# Fitting a minibinder to a helix-turn-helix protein

A phenylalanine on one of the target's helices marks the middle of this site, with a tyrosine one turn away. The target is a DNA binding HTH domain-containing protein from Thermodesulfobacteriota.

Target sequence: MPALLTKENRPLYFPLFLKEARDAFEKGYIVNLLELTKGNVSRAAELAGKYRTDFYNLLKKHHLKSEDFKNR

Starting minibinder, 80 residues: SEKVEEKKRLAREIAELAREKGLEKEAEEFERAANKSIEEGRYVDFAYEGQKLIISMLKKGKISPEEHRNFINRLFEFLQ

This is the structural model for those sequences.
Amino acid sequence: MPALLTKENRPLYFPLFLKEARDAFEKGYIVNLLELTKGNVSRAAELAGKYRTDFYNLLKKHHLKSEDFKNR
Amino acid sequence: SEKVEEKKRLAREIAELAREKGLEKEAEEFERAANKSIEEGRYVDFAYEGQKLIISMLKKGKISPEEHRNFINRLFEFLQ
């Protein structure tokens, strides 16, 4: 368990925890879209309102492979 | 006003949307979890629970892709 972040100590941990939270939220969203579209990246990107290349960059960022979400 | 109040407003909007779409049980569960998370300062948990409900509605065809993106972006903004 990380040291409890008090209000007085938050500045030291704030940017790191916030970035981690943003990455987790983003990854979870991408996973949800891939599950919904059964690995169809073009459909997932369309749902996210992103160009396919931008969506592929998100997959790379989070070490996700669309193959893992196809009917397996 | 405070960012807490902004989170409470978004939580109410999402819960009201879910009820409007006939998802009363899911709206009740979300509202309970979100209120607890907000009260305890666990805003990441709130954002995640909101994402789950929004995606569930999208999967069931209850909201449009554009509407879901609006809520996802608003939830994400609380993490920035």

The binder lays helices 3 and 4 over these two rings, Phe25 and Tyr29. All structures and outcomes here are computed predictions, untested by experiment. Each trial edits the running best binder and is compared with it.

## Around the target's Phe25

What are Ala47Leu and Phe76Arg likely to do to binding?

Likely enhance it, and both edits are carried forward. The binder's Leu47 offers the target's Phe25 a larger hydrophobic side chain, while Arg76 keeps contact with that ring but leaves the target's Arg22. The binder's Tyr48 also settles against target Ala24 and Phe25. Fuller coverage of the ring may explain the gain, though neither edit is isolated.

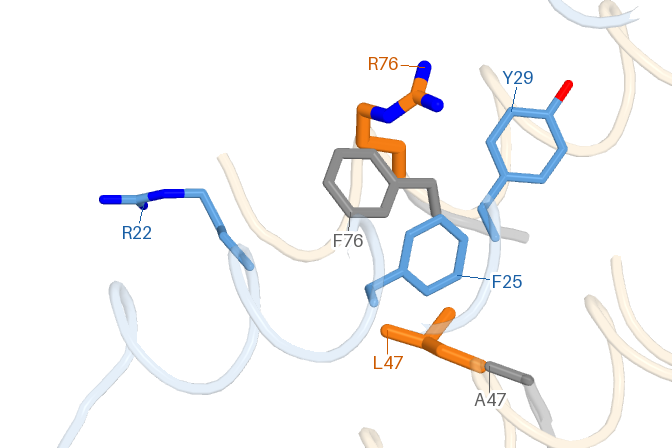
Phe76Arg and Ala47Leu, old side chains gray and new ones orange, with target Arg22, Phe25 and Tyr29 in blue. Throughout, dashed lines are the polar contacts of just the one model drawn; the text counts only contacts that most of the models share.

Is the Leu75Ile and Gln80Asn variant expected to keep, gain or lose binding?

It is expected to lose a great deal. Position 75 still rests on the target's Phe25, and position 80 still only grazes target Leu18 and Arg22, so the contacts leave the loss unexplained.

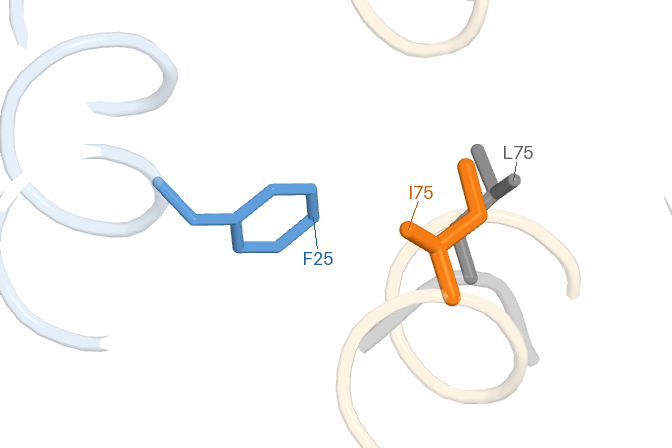
Leu75Ile beside target Phe25.

## Along the two contact helices

Do Pro65Tyr and Arg69Phe raise, lower or preserve binding?

They lower predicted binding sharply, leaving no reliable placement. The binder's Pro65 ordinarily rests on the target's Leu47, whose backbone takes a hydrogen bond from binder Arg69. A phenylalanine side chain cannot supply that bond, and tyrosine may crowd proline's spot.

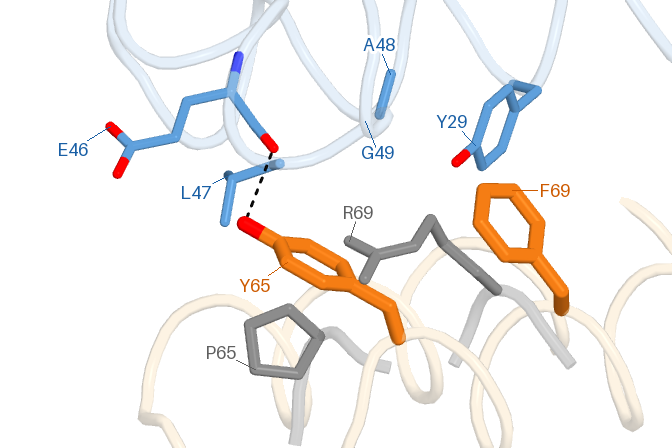
Arg69Phe and Pro65Tyr with target Tyr29 and Glu46 through Gly49.

Are Tyr48Arg and Gln51Asn likely to strengthen binding?

No, they probably weaken it greatly, and the binder's position becomes uncertain. In the running best, Gln51 hydrogen-bonds to the target's Asn32 and to the backbone of its Phe25 and Tyr29. Asparagine may fall short, while arginine puts charge where the binder's Tyr48 covers nonpolar surface.

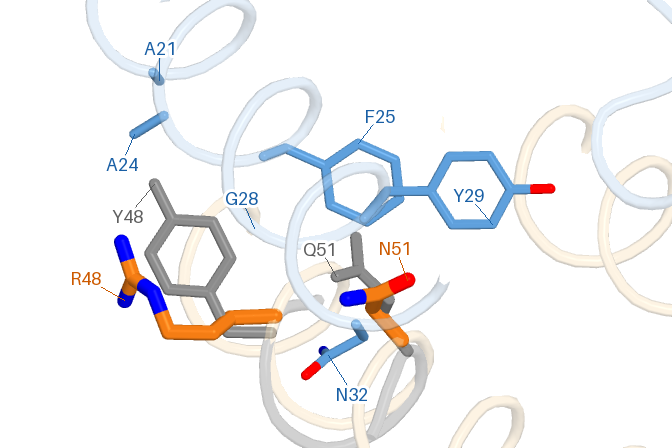
Gln51Asn and Tyr48Arg near target Ala24, Phe25, Tyr29 and Asn32.

Do Ile55Trp and Leu79Val cost anything in binding?

Yes, the predicted cost is heavy, with no convincing docking. The binder's Ile55 normally lies against target Tyr29 and Asn32, and its Leu79 among target Leu18, Ala21, Arg22 and Phe25. Tryptophan may be too bulky, valine too short, or both.

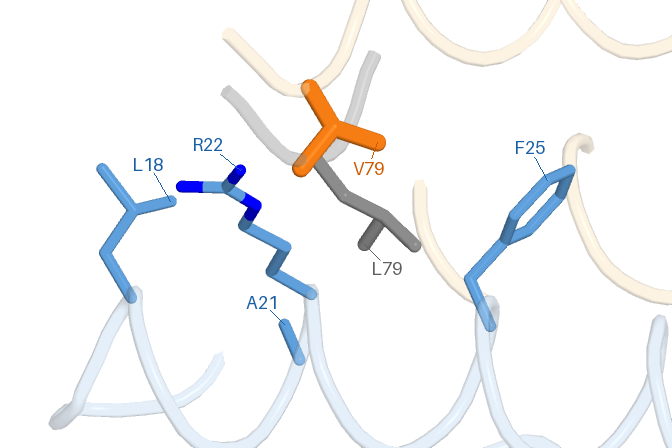
Leu79Val among target Leu18, Ala21, Arg22 and Phe25.

Would Leu47Gly and Leu75Phe count as affinity-maturing edits?

No, modelled affinity erodes badly. Glycine scarcely reaches the target's Phe25, although the new phenylalanine meets it. The binder shifts, gaining contacts through Val44 and His68 but losing those of Tyr48, which suggests that redistributing bulk around the ring unsettles the fit.

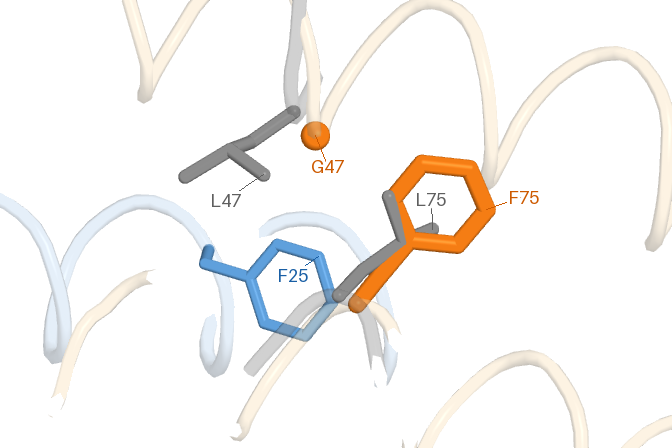
Leu75Phe and Leu47Gly around target Phe25.

What are Gln51Ala and Arg76Ile likely to do to binding?

Likely diminish it severely, with no dependable complex emerging. Alanine cannot make glutamine's side-chain hydrogen bonds, a plausible cause, but replacing the arginine against the target's Phe25 may contribute too.

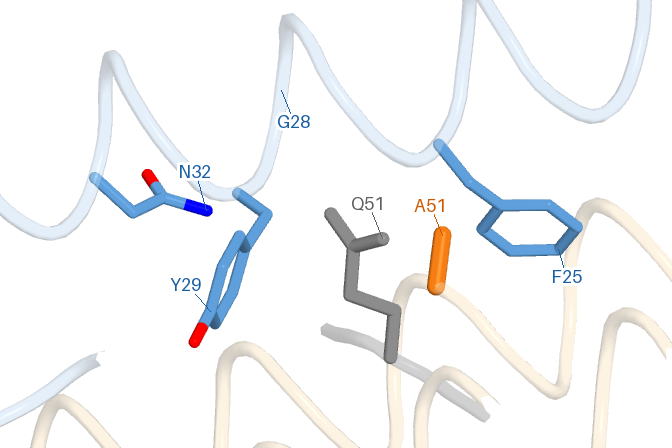
Gln51Ala with target Phe25, Gly28, Tyr29 and Asn32.

Should Leu75Ala with Arg76Phe be expected to keep, gain or lose binding?

The pair is likely to lose binding. Both positions still touch the target's Phe25, and the restored phenylalanine also reaches target Arg22 and Glu26. That wider reach may not make up for alanine's smaller hydrophobic surface.

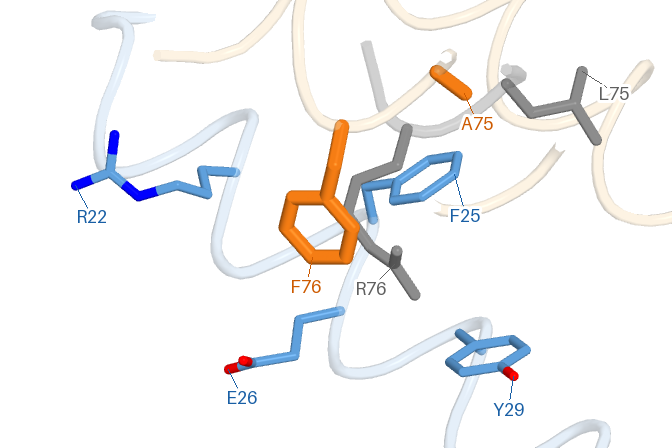
Arg76Phe and Leu75Ala near target Arg22, Phe25 and Glu26.

Do Arg69Leu and Leu75Phe raise, lower or preserve binding?

They lower computed binding steeply, and the docking becomes doubtful. Leucine lacks arginine's means of bonding to the backbone of target Leu47, while phenylalanine may fit awkwardly against target Phe25.

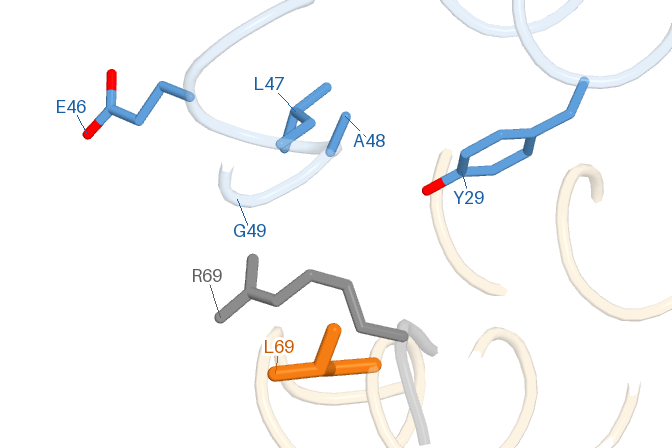
Arg69Leu, laid onto the earlier design's pose, near target Glu46 through Gly49.

Are Leu47Phe and Ile55Met likely to strengthen binding?

No, they probably weaken it drastically, leaving the arrangement unresolved. Both edits stay hydrophobic, so shape may be the problem: a rigid ring replaces leucine against target Phe25, and a flexible chain replaces isoleucine against target Tyr29 and Asn32.

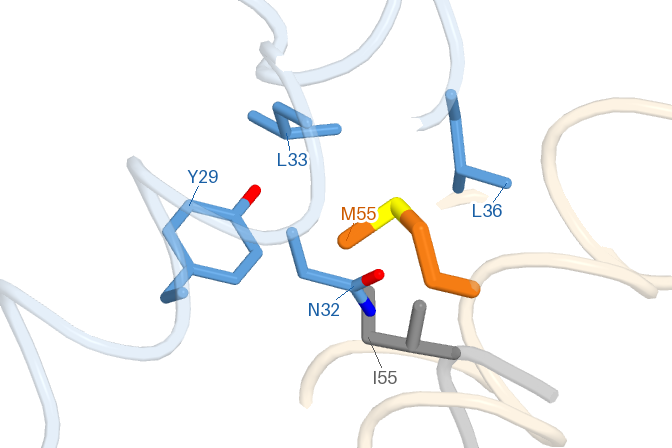
Ile55Met with target Tyr29, Asn32, Leu33 and Leu36.

## The start of helix 3 and the rim around Phe25

Do Gly41Glu and Leu75Phe cost anything in binding?

Yes, a large loss is predicted. The new loop glutamate merely brushes the target's Glu8, where glycine has no steady contact, and position 75 stays on target Phe25. The contacts explain little, though the loop may need glycine's flexibility, or the added ring may fit poorly.

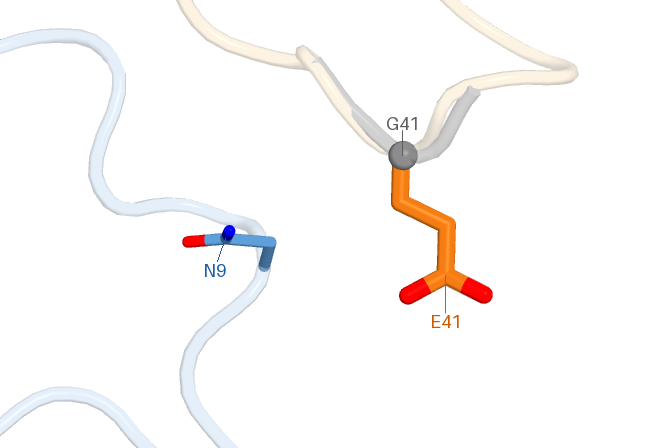
Gly41Glu near target Asn9, with the old binder laid onto the new pose.

Would Tyr48Ile and Gln51Ala mature affinity?

No, predicted affinity erodes. Both positions still touch the target's Phe25, but isoleucine gives up target Ala24, and alanine loses glutamine's hydrogen bonds and its contact with target Tyr29. The binder's Val44 now meets target Ala21, apparently without compensating.

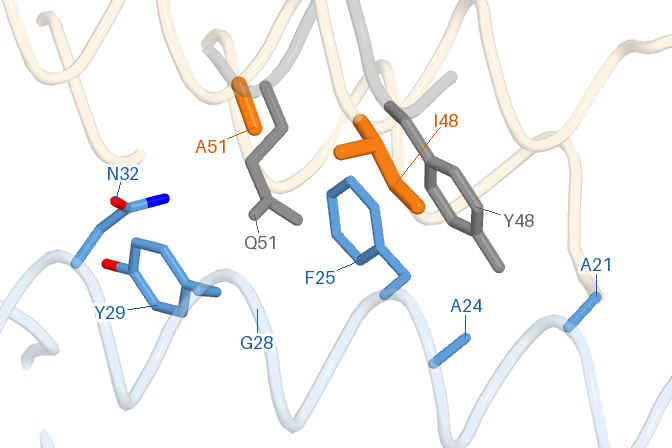
Gln51Ala and Tyr48Ile near target Ala24, Phe25, Tyr29 and Asn32.

What are Ile14Thr and Arg76Phe likely to do to binding?

Likely diminish it greatly. Phenylalanine regains the target's Arg22, but the binder's Tyr48 leaves target Ala24 and Phe25. Position 14, in helix 1, has no steady target contact either way, so any effect of the more polar threonine presumably comes through the binder's fold.

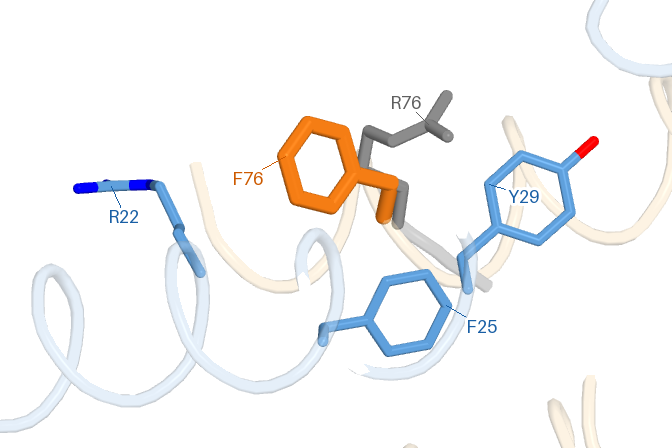
Arg76Phe with target Arg22, Phe25 and Tyr29.

Is the Val44Leu and Tyr48Leu variant expected to keep, gain or lose binding?

It is expected to gain, and it becomes the running best. Where valine only skims the target's Ala21, the longer Leu44 reaches target Met1. The binder's Leu48 keeps target Phe25 while releasing Ala24, and its His68 regains target Leu47. The leucines may suit this nonpolar edge better, but their contributions cannot be separated.

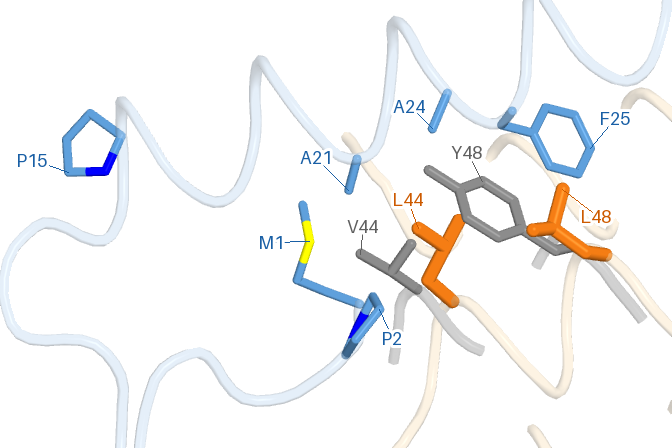
Val44Leu and Tyr48Leu near target Met1, Ala21, Ala24 and Phe25.

## The polar contacts and the binder's outer helix

Do Arg69Asn and Arg76Phe raise, lower or preserve binding?

They lower predicted binding sharply, with no trustworthy placement. In the running best, Arg69 hydrogen-bonds to the backbone of target Glu46 and Leu47. Asparagine is polar but perhaps too short, and the phenylalanine may share the blame.

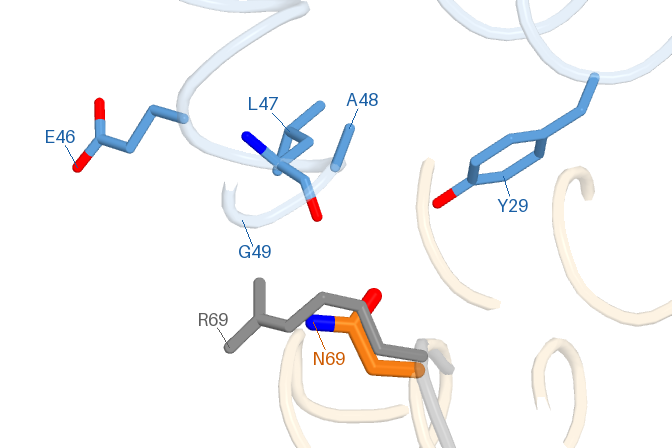
Arg69Asn, laid onto the earlier design's pose, beside target Glu46 through Gly49.

Are Gln51Asp and Arg69Ser likely to strengthen binding?

No, they probably weaken it severely, and no clear binding mode remains. Two hydrogen-bonding side chains shrink at once: aspartate lacks glutamine's amide donor, and serine has little of arginine's reach toward the target's backbone.

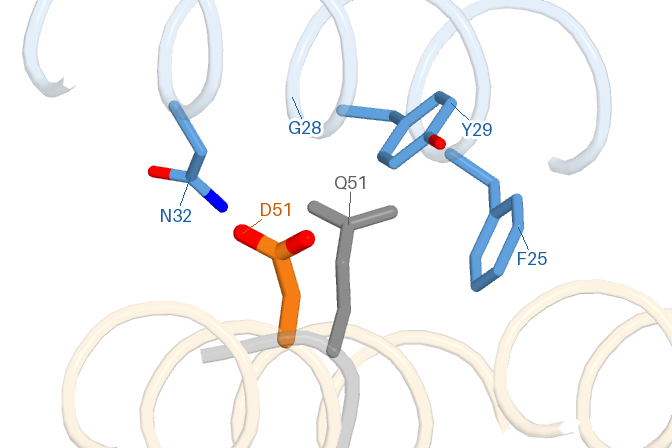
Gln51Asp, laid onto the earlier design's pose, with target Phe25, Tyr29 and Asn32.

Do Arg69His and Gln80Glu cost anything in binding?

Yes, modelled binding falls. Histidine keeps the backbone bond to target Leu47 but loses the target's Glu46, Ala48 and Gly49, while position 80 stays peripheral. The binder's Leu58, Pro65 and His68 also leave target Leu47, suggesting that this end loosens, even as binder Tyr43 finds target Leu12.

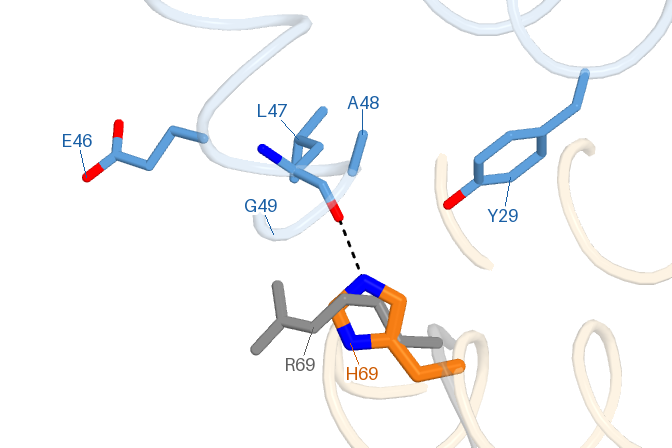
Arg69His with target Tyr29 and Glu46 through Gly49.

Would Ala27Gly and Glu29Arg be considered affinity-maturing edits?

No, predicted affinity stays about flat, and the running best stands. Both positions lie in the binder's helix 2, without steady target contact before or after, which probably explains why so little changes.

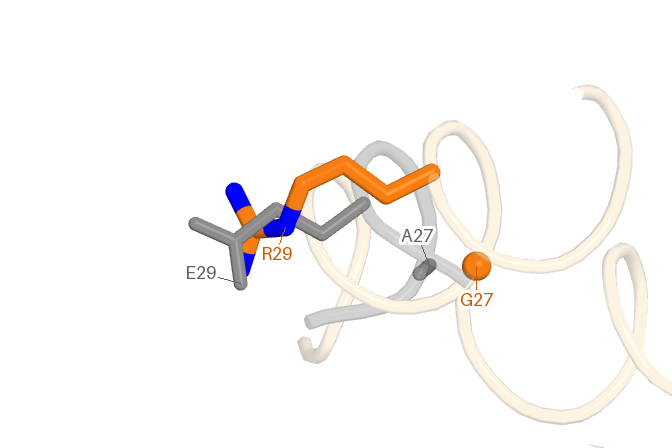
Ala27Gly and Glu29Arg, with no target residue close enough to draw.

What are Asp45Glu and Ile72Arg likely to do to binding?

Likely diminish it greatly. Position 45 has no steady target contact with either residue. The binder's Arg72 gains hydrogen bonds to target Tyr29 and the backbone of target Ala48, but gives up isoleucine's contact with target Phe25. The binder's Gln51 also loses its bonds to target Tyr29 and Asn32, so the new polar contacts seem to displace more useful ones.

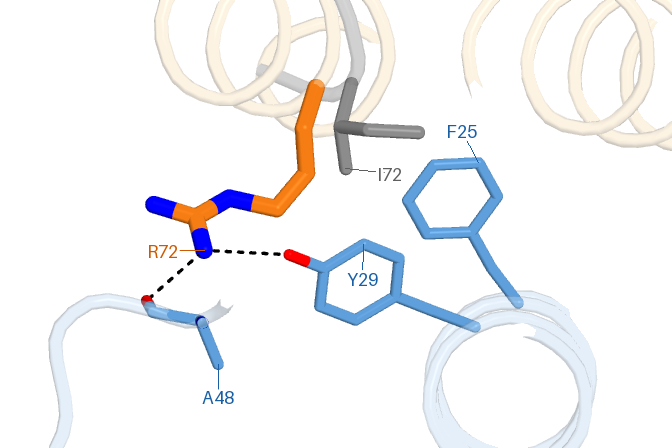
Ile72Arg with target Phe25, Tyr29 and Ala48.

## The whole interface

The best design carries Val44Leu, Ala47Leu, Tyr48Leu and Phe76Arg. It is predicted to bind far better than the start, through a confidently modelled interface.

Final sequence: SEKVEEKKRLAREIAELAREKGLEKEAEEFERAANKSIEEGRYLDFLLEGQKLIISMLKKGKISPEEHRNFINRLREFLQ

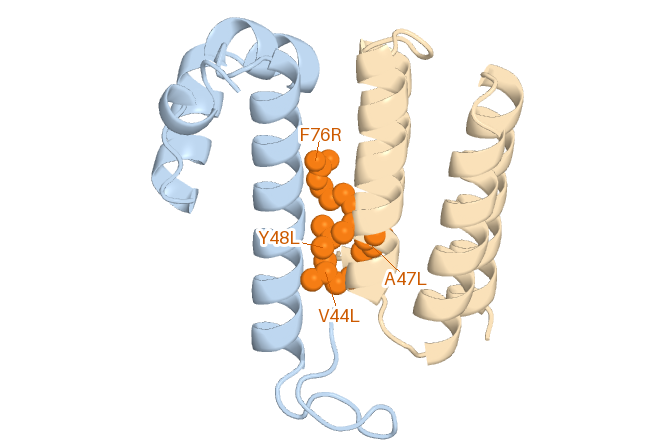
The final complex, target pale blue and binder pale orange, with side chains that differ from the start as orange spheres.

What does this target want from a binder?

The predictions favor a largely aliphatic collar around the target's Phe25: binder leucines at 47, 48, 75 and 79, isoleucine at 72, and arginine alongside at 76. The binder's Ile55 extends the packing over target Tyr29, Asn32 and Leu33, and its Leu44 reaches target Met1. They also favor long hydrogen-bond donors, with binder Gln51 serving target Asn32 and the nearby backbone, and binder Arg69 the backbone of target Glu46 and Leu47. The binder's Leu58, Lys59 and His68 make contacts too, but go untested.

Because the edits come in pairs, advice on single positions is an inference. Still, the predictions weigh against shortening binder residues 51 or 69, replacing Leu75, putting charge at 72, or introducing aromatic bulk at 47, 55 or 65.